# Minibinder mutations against a bacterial polymerase nucleotidyl transferase domain-containing protein

The target was a polymerase nucleotidyl transferase domain-containing protein from bacteria.

Target sequence: MKLDIPHIIDKFVHESRSALQGNVVGEYLFGSYATKTQTPLSDIDILIIVESLTPDMQSQVSGLASEYALMYDICFSPILTDTGTWGKNRKFDTLFYQEIIRNGIRL

Starting minibinder, 75 residues: SSPVRRLERASIQELLSVLDEIDEDKADEFEDIIKEWQEVMKPVLEEAEKGDSEEIVELAKKFFEIFRERVNALL

Modelled complex:
């Protein structure tokens, strides 16, 4: 079966923003799908930046990723962070921050 | 993402968390340690892109332990 990966990513983004109820400040595709070096076994790496991170948000995003694995046989690997923590990554120009700025695709 | 890249992302977040507890007069020292961490880890991540091995993961863990001790010494 041929999967429409861009469409499925758009669905995931829409559903994650809905689940997080307007707390999303930014959402980025990164990793092999962003650099177009993915294989069929590659995870889809998504960075989700929220205003203030709660354990419930982690559970919601993890549950959503599991739902997509069951429905589409697609492994999303979401990383959920808050603006404070992401601000530190920016301040120190971390390798992770550089990866997002150089190769990330804003969703 | 490779295991080494996931480890590096997690490690840098833990190192950065120490900043909240460091006196302002130590901030320059902290910044230098973070810069050095990233210089050390750049070639480790590059080697991991050729293919992960258990040896590369263990090297990354050893570097993390060293750098964690260095930032904690600023407390």
């Amino acid at each position: 079966m041929k999967l429409d990966i861009p469409h499925i990513i758009d669905k995931f983004v829409h559903e994650s923003r809905s689940a997080l109820q307007g707390n999303v400040v930014g959402e980025y595709l990164f990793g092999s799908y962003a650099t177009k070096t993915q294989t069929p076994l590659s995870d889809i790496d998504i960075l989700i930046i929220v205003e203030s991170l709660t354990p419930d948000m982690q559970s919601q995003v993890s549950g959503l990723a599991s739902e997509y694995a069951l429905m589409y046989d697609i492994c999303f690997s979401p990383i959920l962070t808050d603006t404070g923590t992401w601000g530190k990554n920016r301040k120190f120009d971390t390798l992770f921050y550089q990866e997002i700025i150089r190769n990330g695709i804003r969703l | 993402s490779s295991p080494v890249r996931r480890l590096e992302r997690a490690s840098i977040q833990e190192l950065l968390s120490v900043l909240d507890e460091i006196d302002e007069d130590k901030a320059d020292e902290f910044e230098d340690i973070i810069k050095e961490w990233q210089e050390v880890m750049k070639p480790v991540l590059e080697e991991a892109e050729k293919g992960d091995s258990e040896e590369i993961v263990e090297l990354a863990k050893k570097f993390f332990e060293i750098f964690r001790e260095r930032v904690n010494a600023l407390l």

No binding experiment supports the results below; the structures and the outcomes are all computed predictions.

## Helices 1 and 2 against target Phe92

**Round 1** tested L16E/I34L. Binder Leu16, in helix 1, packed on target Lys88, Asn89 and Phe92. Binder Ile34, in helix 2, packed on the same Phe92.

The L16E/I34L pair was predicted to compromise affinity for the target severely, so the starting design remained the baseline. Glu16 lay against target Thr85 and hydrogen-bonded to Asn89, but no longer packed on Phe92, whereas Leu34 still did. Binder Arg6 also lost its contacts with target Asp45 and Ser77, and binder Glu8 lost Leu95. A charged side chain was probably a poor replacement for a greasy one beside Phe92, although the two mutations were not separated.

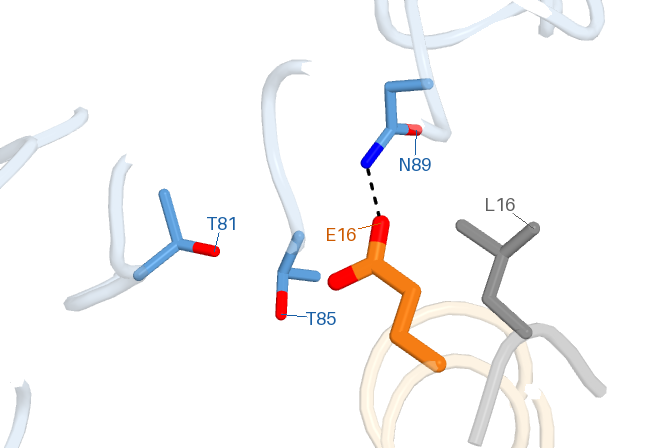
The L16E mutation with target Thr81, Thr85 and Asn89; the new side chain is orange, the old one gray on the old binder laid onto the new pose, and the target residues blue. The close-ups each come from a single predicted structure, whose polar contacts are dashed; the discussion ignores those that don't recur across predictions.

**Round 2** tested Q13N/Q38N, which shortened two amide side chains. Binder Gln13, in helix 1, hydrogen-bonded to target Asn89. Binder Gln38, in helix 2, hydrogen-bonded to the backbone of target Phe92, Asp93 and Leu95, and packed on Thr94 and Leu95.

Computationally, the binder carrying Q13N/Q38N bound favorably compared with the baseline, and it became the new baseline. Asn13 kept its bond to Asn89. Asn38 kept those to the backbone of Phe92 and Asp93, along with its packing on Leu95. Binder Leu45 now packed on Leu95 and Arg9 on Ile79, while Ser1 and Arg6 lost their polar contacts with the target's aspartates. The shorter amides may have held the key bonds with less floppy side chains, but the contacts explain the gain only in part.

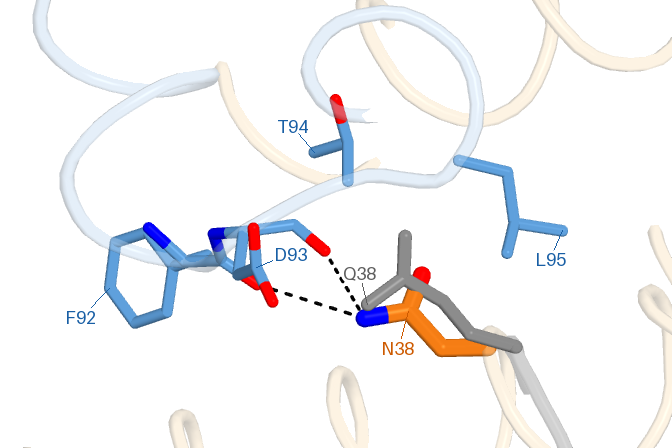
The Q38N mutation with target Phe92, Asp93, Thr94 and Leu95.

## Binder positions 38 and 30

**Round 3** tested R6F/N38D. In the new baseline, binder Arg6 in helix 1 had no steady target contact. Asn38 made the backbone hydrogen bonds just described.

For R6F/N38D, a large loss of affinity was predicted, and the baseline stood. Phe6 found no steady contact either. Asp38 packed on target Thr94 and Leu95 but lost both hydrogen bonds, and binder Glu8, Lys42 and Leu45 all came away from Leu95. The negative charge of aspartate may have suited this spot less well than a neutral amide, though a share for Phe6 cannot be excluded.

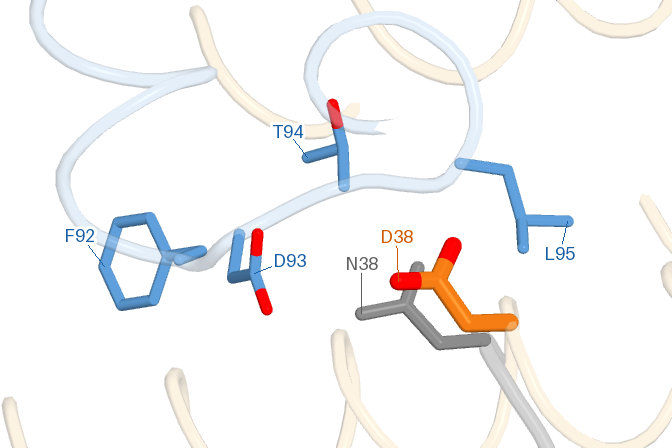
The N38D mutation with target Phe92, Asp93, Thr94 and Leu95.

**Round 4** tested R9K/F30M. Binder Arg9, in helix 1, packed on target Phe30, Ile79 and Phe96. Binder Phe30, in helix 2, packed on target Phe92.

R9K/F30M was expected to render the binder far less potent than the baseline, which was kept. Lys9 held all three of its predecessor's contacts and added a salt bridge to target Glu99. Met30 had no steady contact, and binder Asn38 lost its bond to the Phe92 backbone. The missing aromatic ring at position 30 is the likelier cause.

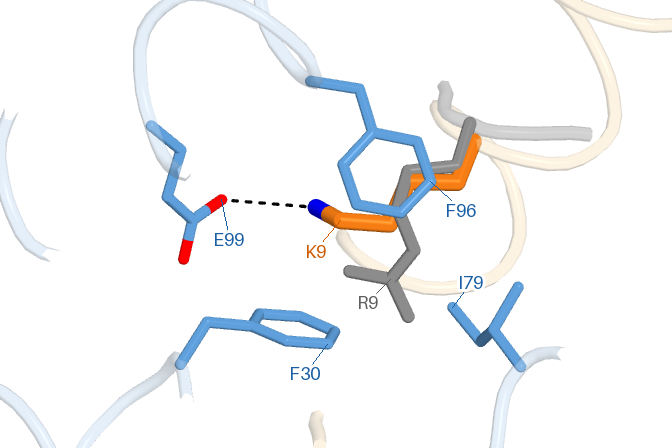
The R9K mutation with target Phe30, Ile79, Phe96 and Glu99.

**Round 5** tested E8S/F30D. Binder Glu8, in helix 1, packed on target Leu95, and binder Phe30 on target Phe92.

The E8S/F30D variant was modelled as a much weaker binder, and the baseline was unchanged. The binder settled in a different pose, in which neither Ser8 nor Asp30 had a steady contact. Replacing an aromatic ring with a charge beside Phe92 may have undone the original placement, but a shifted pose makes it hard to divide the blame.

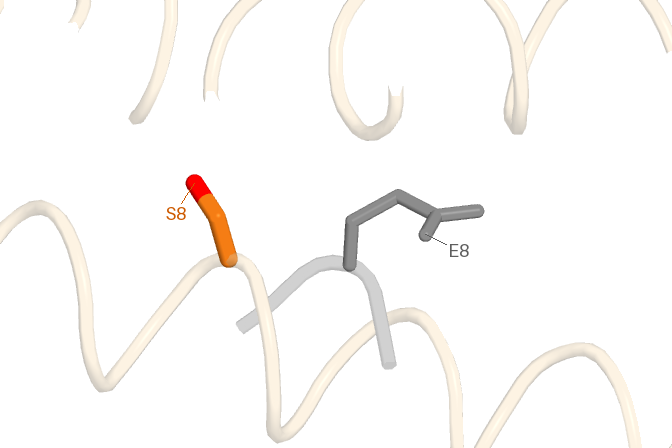
The E8S mutation, with the old binder laid onto the new pose; no target residue is close enough to be drawn.

**Round 6** tested S1I/F30P. Binder Ser1, in the loop ahead of helix 1, hydrogen-bonded through its backbone to target Asp45. Phe30 was again the residue packed on target Phe92.

The S1I/F30P mutations were predicted to compromise affinity strongly, leaving the baseline in place. Ile1 only grazed Asp43 and Asp45, and Pro30 only grazed Phe92. Binder Asn13 and Leu16 lost contact with Asn89, and Asn38 lost its bond to the Phe92 backbone. The small, non-aromatic proline probably left Phe92 poorly covered, while the lost bond at Ser1 may also have counted.

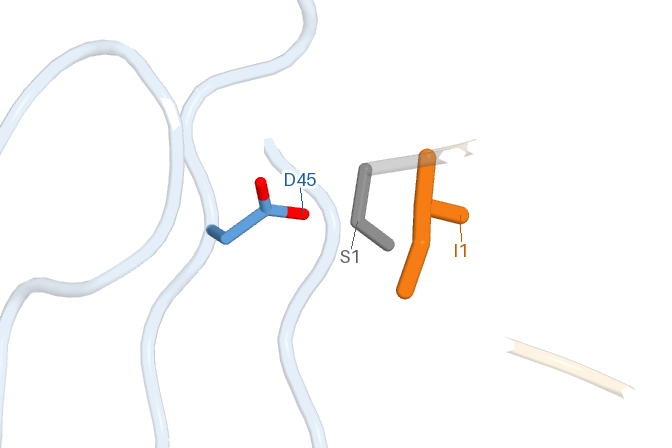
The S1I mutation with target Asp45.

**Round 7** tested I12L/I34Y. Binder Ile12, in helix 1, packed on target Thr94, and Ile34, in helix 2, on Phe92.

Computationally, the I12L/I34Y binder bound far less favorably than the baseline, which was retained. The model gave no trustworthy placement for this variant, so its new contacts cannot be read. Tyrosine may have been too large for the space Ile34 filled, but that remains a guess.

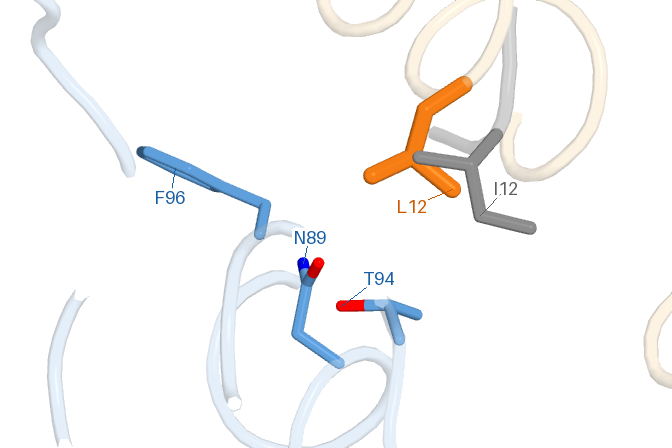
The I12L mutation with target Asn89, Thr94 and Phe96.

**Round 8** tested E31Y/N38Y. Binder Glu31, in helix 2, packed on target Phe92. Asn38 hydrogen-bonded to the backbone of Phe92 and Asp93 and packed on Leu95.

The prediction for E31Y/N38Y was a large loss of affinity, and the baseline held. Tyr31 gained a hydrogen bond to target Lys91 and packed on Lys91 and Phe92. Tyr38 packed on Thr94 and Leu95 without the backbone bonds, and binder Glu8, Lys42 and Leu45 lost Leu95. The bulk of Tyr38 may have pushed these neighbors away, though Tyr31 was not tested alone.

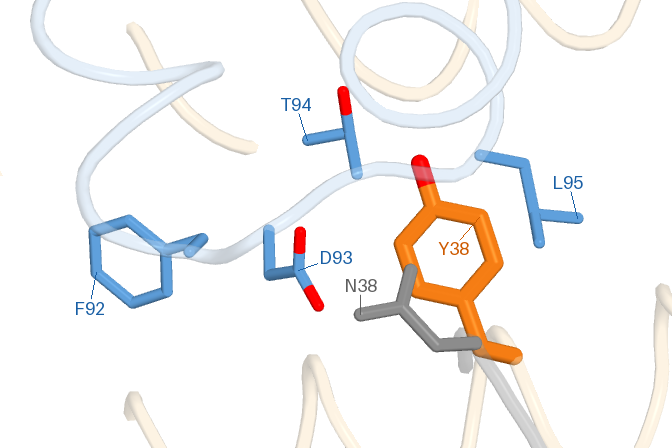
The N38Y mutation with target Phe92, Asp93, Thr94 and Leu95.

## Helix 1 beside target Phe96 and Glu99

**Round 9** tested R9I/M41V. Arg9 packed on target Phe30, Ile79 and Phe96, while binder Met41, in helix 2, only brushed Leu95.

R9I/M41V was expected to leave the binder about as potent as the baseline, which was not replaced. Ile9 packed on the same three residues, and Val41 packed more firmly on Leu95. Greasy contact seemed to be enough at position 9, with no need for arginine's charge.

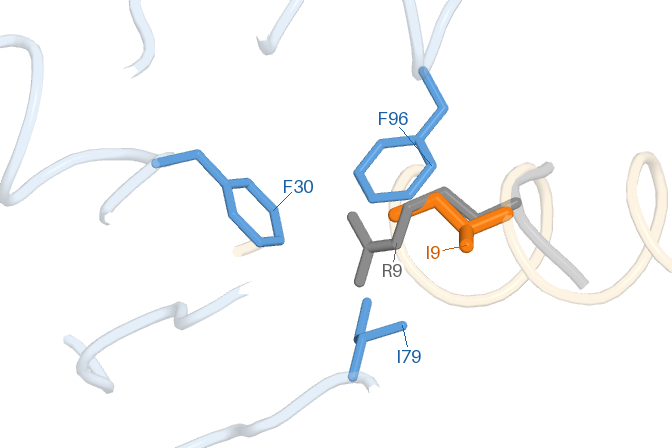
The R9I mutation with target Phe30, Ile79 and Phe96.

**Round 10** tested R5L/E49R. Binder Arg5, near the start of helix 1, formed a salt bridge with target Glu99. Binder Glu49, in helix 2, had no steady contact.

The R5L/E49R variant was, by prediction, no different as a binder, and the baseline stayed. Leu5 had no steady contact, and Arg49 came only fleetingly near Glu99. The charge pair at Arg5 may therefore have contributed little.

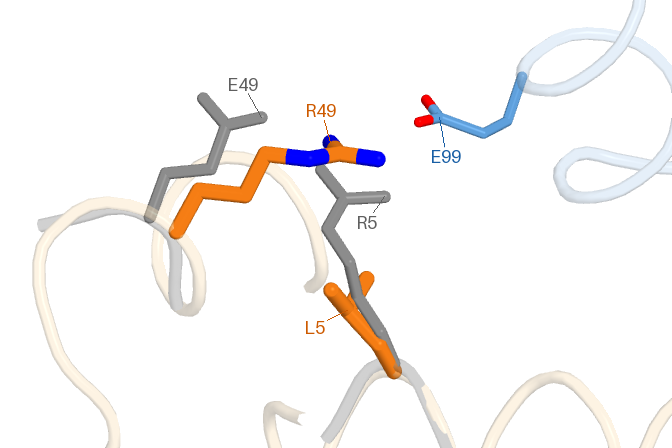
The R5L and E49R mutations with target Glu99.

**Round 11** tested R5Q/R9K. Arg5 held the salt bridge to target Glu99, and Arg9 packed on Phe30, Ile79 and Phe96.

R5Q/R9K was predicted to spare affinity, and the baseline did not change. Gln5 had no steady contact. Lys9 kept Phe30 and Phe96, lost Ile79 and formed its own salt bridge to Glu99. Binder Ser1 also gained hydrogen bonds to Asp43 and Asp45. The positive charge facing Glu99 may simply have moved from one position to the other.

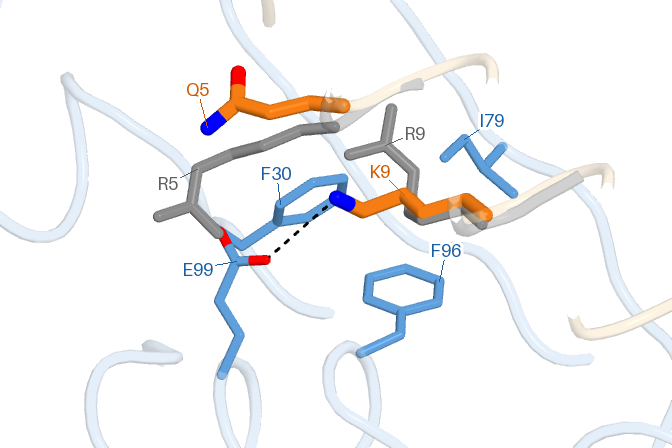
The R5Q and R9K mutations with target Phe30, Ile79, Phe96 and Glu99.

**Round 12** tested S1A/E8D. Ser1 hydrogen-bonded through its backbone to target Asp45, and Glu8 packed on Leu95.

Computationally, the S1A/E8D binder bound unfavorably compared with the baseline, which was kept. Ala1 merely skimmed Asp43 and Asp45, and Asp8 did the same with Leu95 and Phe96. Aspartate is shorter than glutamate and may not have reached Leu95 properly, but the loss at Ala1 could matter as much.

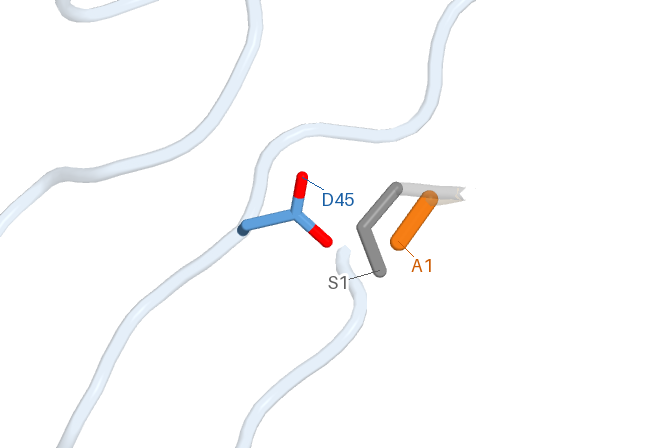
The S1A mutation with target Asp45.

**Round 13** tested R9N/I12L. Arg9 packed on target Phe30, Ile79 and Phe96, and Ile12 on Thr94.

For R9N/I12L, the predicted affinity was on a par with the baseline, which remained. Asn9 packed on Phe96 alone, and Leu12 still packed on Thr94. Binder Arg6 now hydrogen-bonded to the backbone of target Ser77 and packed on Ser77 and Ile79. These contacts may have offset those the smaller Asn9 gave up.

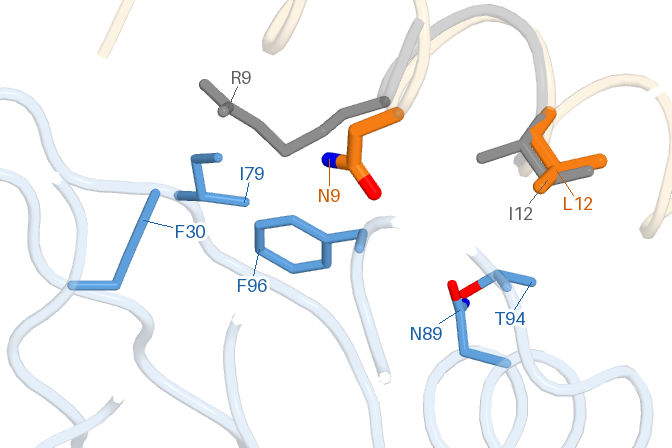
The R9N and I12L mutations with target Phe30, Ile79, Asn89, Thr94 and Phe96.

**Round 14** tested R9N/L45V. Arg9 had the same three contacts, and binder Leu45, in helix 2, packed on target Leu95.

R9N/L45V was predicted to make the binder more potent than the baseline, and it became the new baseline. Asn9 again packed only on Phe96, and Val45 barely reached Leu95. Arg6 formed a salt bridge with Asp45, bonded to the Ser77 backbone and packed on Ile79. In exchange, binder Asp20 lost its salt bridge to Lys88 and Asn38 its packing on Leu95. The smaller Asn9 may have given Arg6 more room, but Val45's share is unknown.

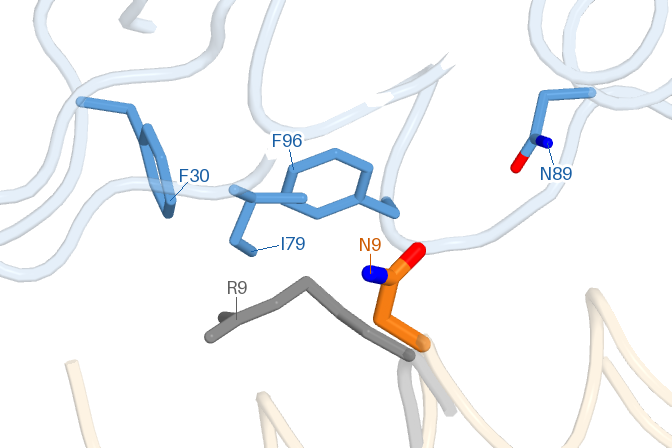
The R9N mutation with target Phe30, Ile79, Asn89 and Phe96.

## Binder Arg5 and the interface margins

**Round 15** tested R5L/I22L. In the new baseline, Arg5 packed on target Glu99 and formed a salt bridge with it. Binder Ile22, in the loop after helix 1, had no steady contact.

The R5L/I22L variant was modelled as an equal binder, so the baseline stood. Leu5 packed on Phe30, Phe96 and Glu99, and Leu22 remained without contact. Greasy packing may have compensated for the lost charge pair.

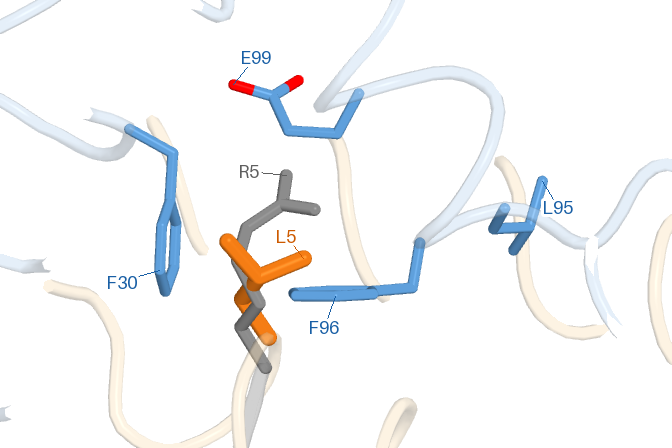
The R5L mutation with target Phe30, Leu95, Phe96 and Glu99.

**Round 16** tested S17A/A48G. Binder Ser17, in helix 1, scarcely touched target Lys88, and Ala48, in helix 2, touched nothing steadily.

S17A/A48G was predicted to spare affinity, and the baseline was retained. Neither position's contacts changed. Nearby, binder Asp20 regained its salt bridge to Lys88 while Leu19 lost its packing there. Small changes at such marginal positions probably had little to disturb.

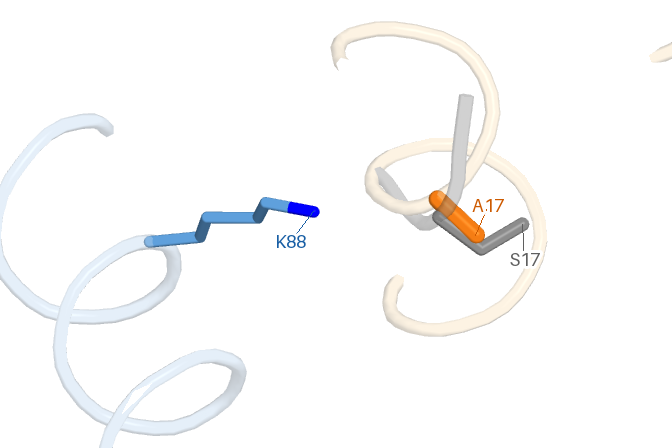
The S17A mutation with target Lys88.

**Round 17** tested S17A/I56V. Ser17 made the same faint contact with Lys88, and binder Ile56, in helix 3, had none.

Computationally, the S17A/I56V binder bound comparably to the baseline, which was unchanged. Ala17 still grazed Lys88, Val56 stayed clear of the target, and Asp20 and Leu19 traded contacts with Lys88 as before. The hydroxyl of Ser17 was apparently dispensable.

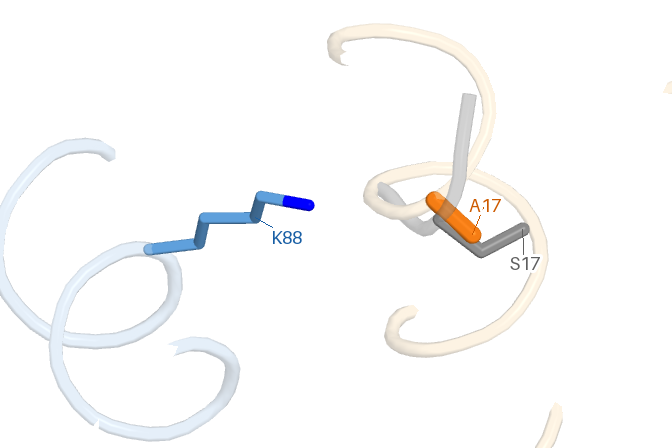
The S17A mutation with target Lys88.

**Round 18** tested R5L/E39R. Arg5 packed on and paired with target Glu99, while binder Glu39, in helix 2, had no steady contact.

For R5L/E39R, parity in affinity was predicted, and the baseline stayed. Leu5 packed on Phe96, Arg39 reached nothing, and binder Ser1 packed on target Phe30. Contact with Phe96 may again have stood in for the salt bridge.

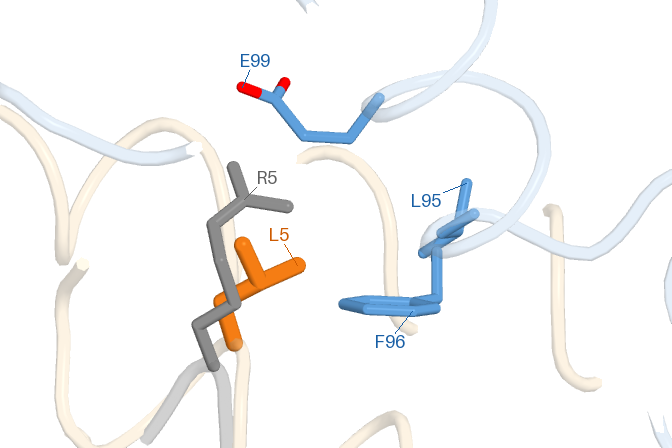
The R5L mutation with target Leu95, Phe96 and Glu99.

## Binder Leu16 and Glu31 around target Lys88 and Phe92

**Round 19** tested L16F/E31K. Leu16 packed on target Lys88 and Phe92 and hydrogen-bonded through its backbone to Lys88. Glu31 packed on Phe92.

L16F/E31K was expected to make the binder less potent than the baseline, which was kept. Phe16 packed on Lys88, Asn89, Phe92 and Thr94, and Lys31 still packed on Phe92, but binder Leu19 lost Lys88. More contacts did not bring a better prediction; the larger ring may have disturbed the fit around it, and Lys31 may have contributed.

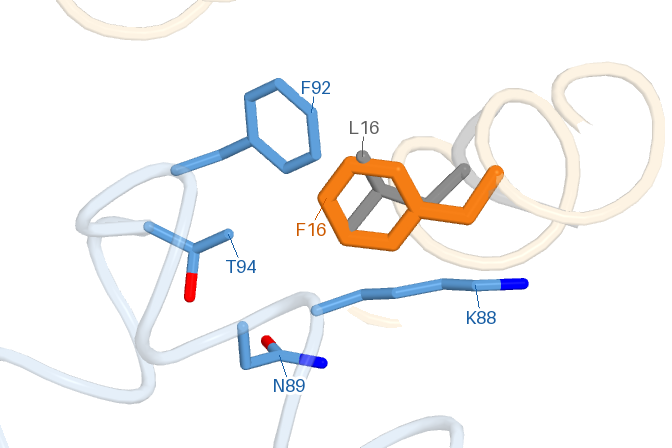
The L16F mutation with target Lys88, Asn89, Phe92 and Thr94.

## The final complex

The best design overall was the one from round 14, predicted to bind better than the starting design. It carried Q13N, Q38N, R9N and L45V.

Final design: SSPVRRLENASINELLSVLDEIDEDKADEFEDIIKEWNEVMKPVVEEAEKGDSEEIVELAKKFFEIFRERVNALL

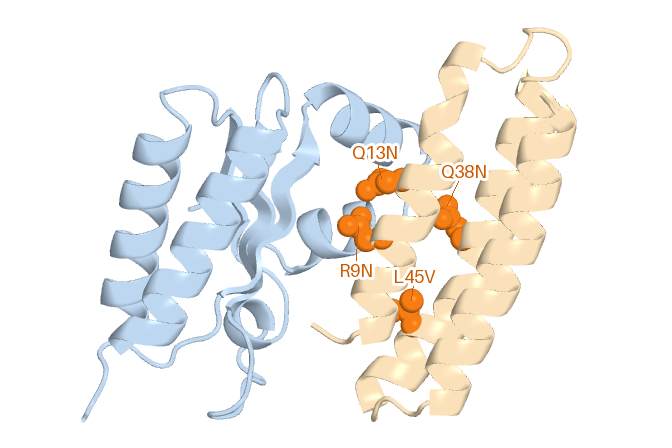
The whole final complex, with the target pale blue, the binder pale orange and the side chains that differ from the start shown as orange spheres.

## What this target wants from a binder

The predictions favor a greasy cluster around target Phe92. Binder Phe30 looked the least replaceable: methionine, aspartate and proline there all came with large predicted losses, though always beside a second mutation. Leucine was the best residue tried at position 16, where glutamate and phenylalanine both accompanied losses. Isoleucine is the safe choice at position 34, since neither leucine nor tyrosine was tested without a suspect partner.

Position 38 favors a neutral amide that can hydrogen-bond to the backbone of Phe92 and Asp93. Asparagine did this in the better designs, while aspartate and tyrosine lost those bonds. At position 13, asparagine kept the bond to Asn89, but its own benefit was never isolated.

Near target Asp45 and Ser77, the predictions favor keeping Arg6 and Ser1, and Glu8 is worth keeping against Leu95. The evidence for all three comes from paired mutations.

Other positions appear freer. Position 9 accepted lysine, isoleucine and asparagine in at least one pairing each, and asparagine was part of the best design. Position 5 tolerated leucine and glutamine despite the lost salt bridge to Glu99, and Ser17 could become alanine. The main things to avoid are a charge or a missing ring facing Phe92, excess bulk at positions 16 and 38, and the assumption that more contacts mean stronger predicted binding.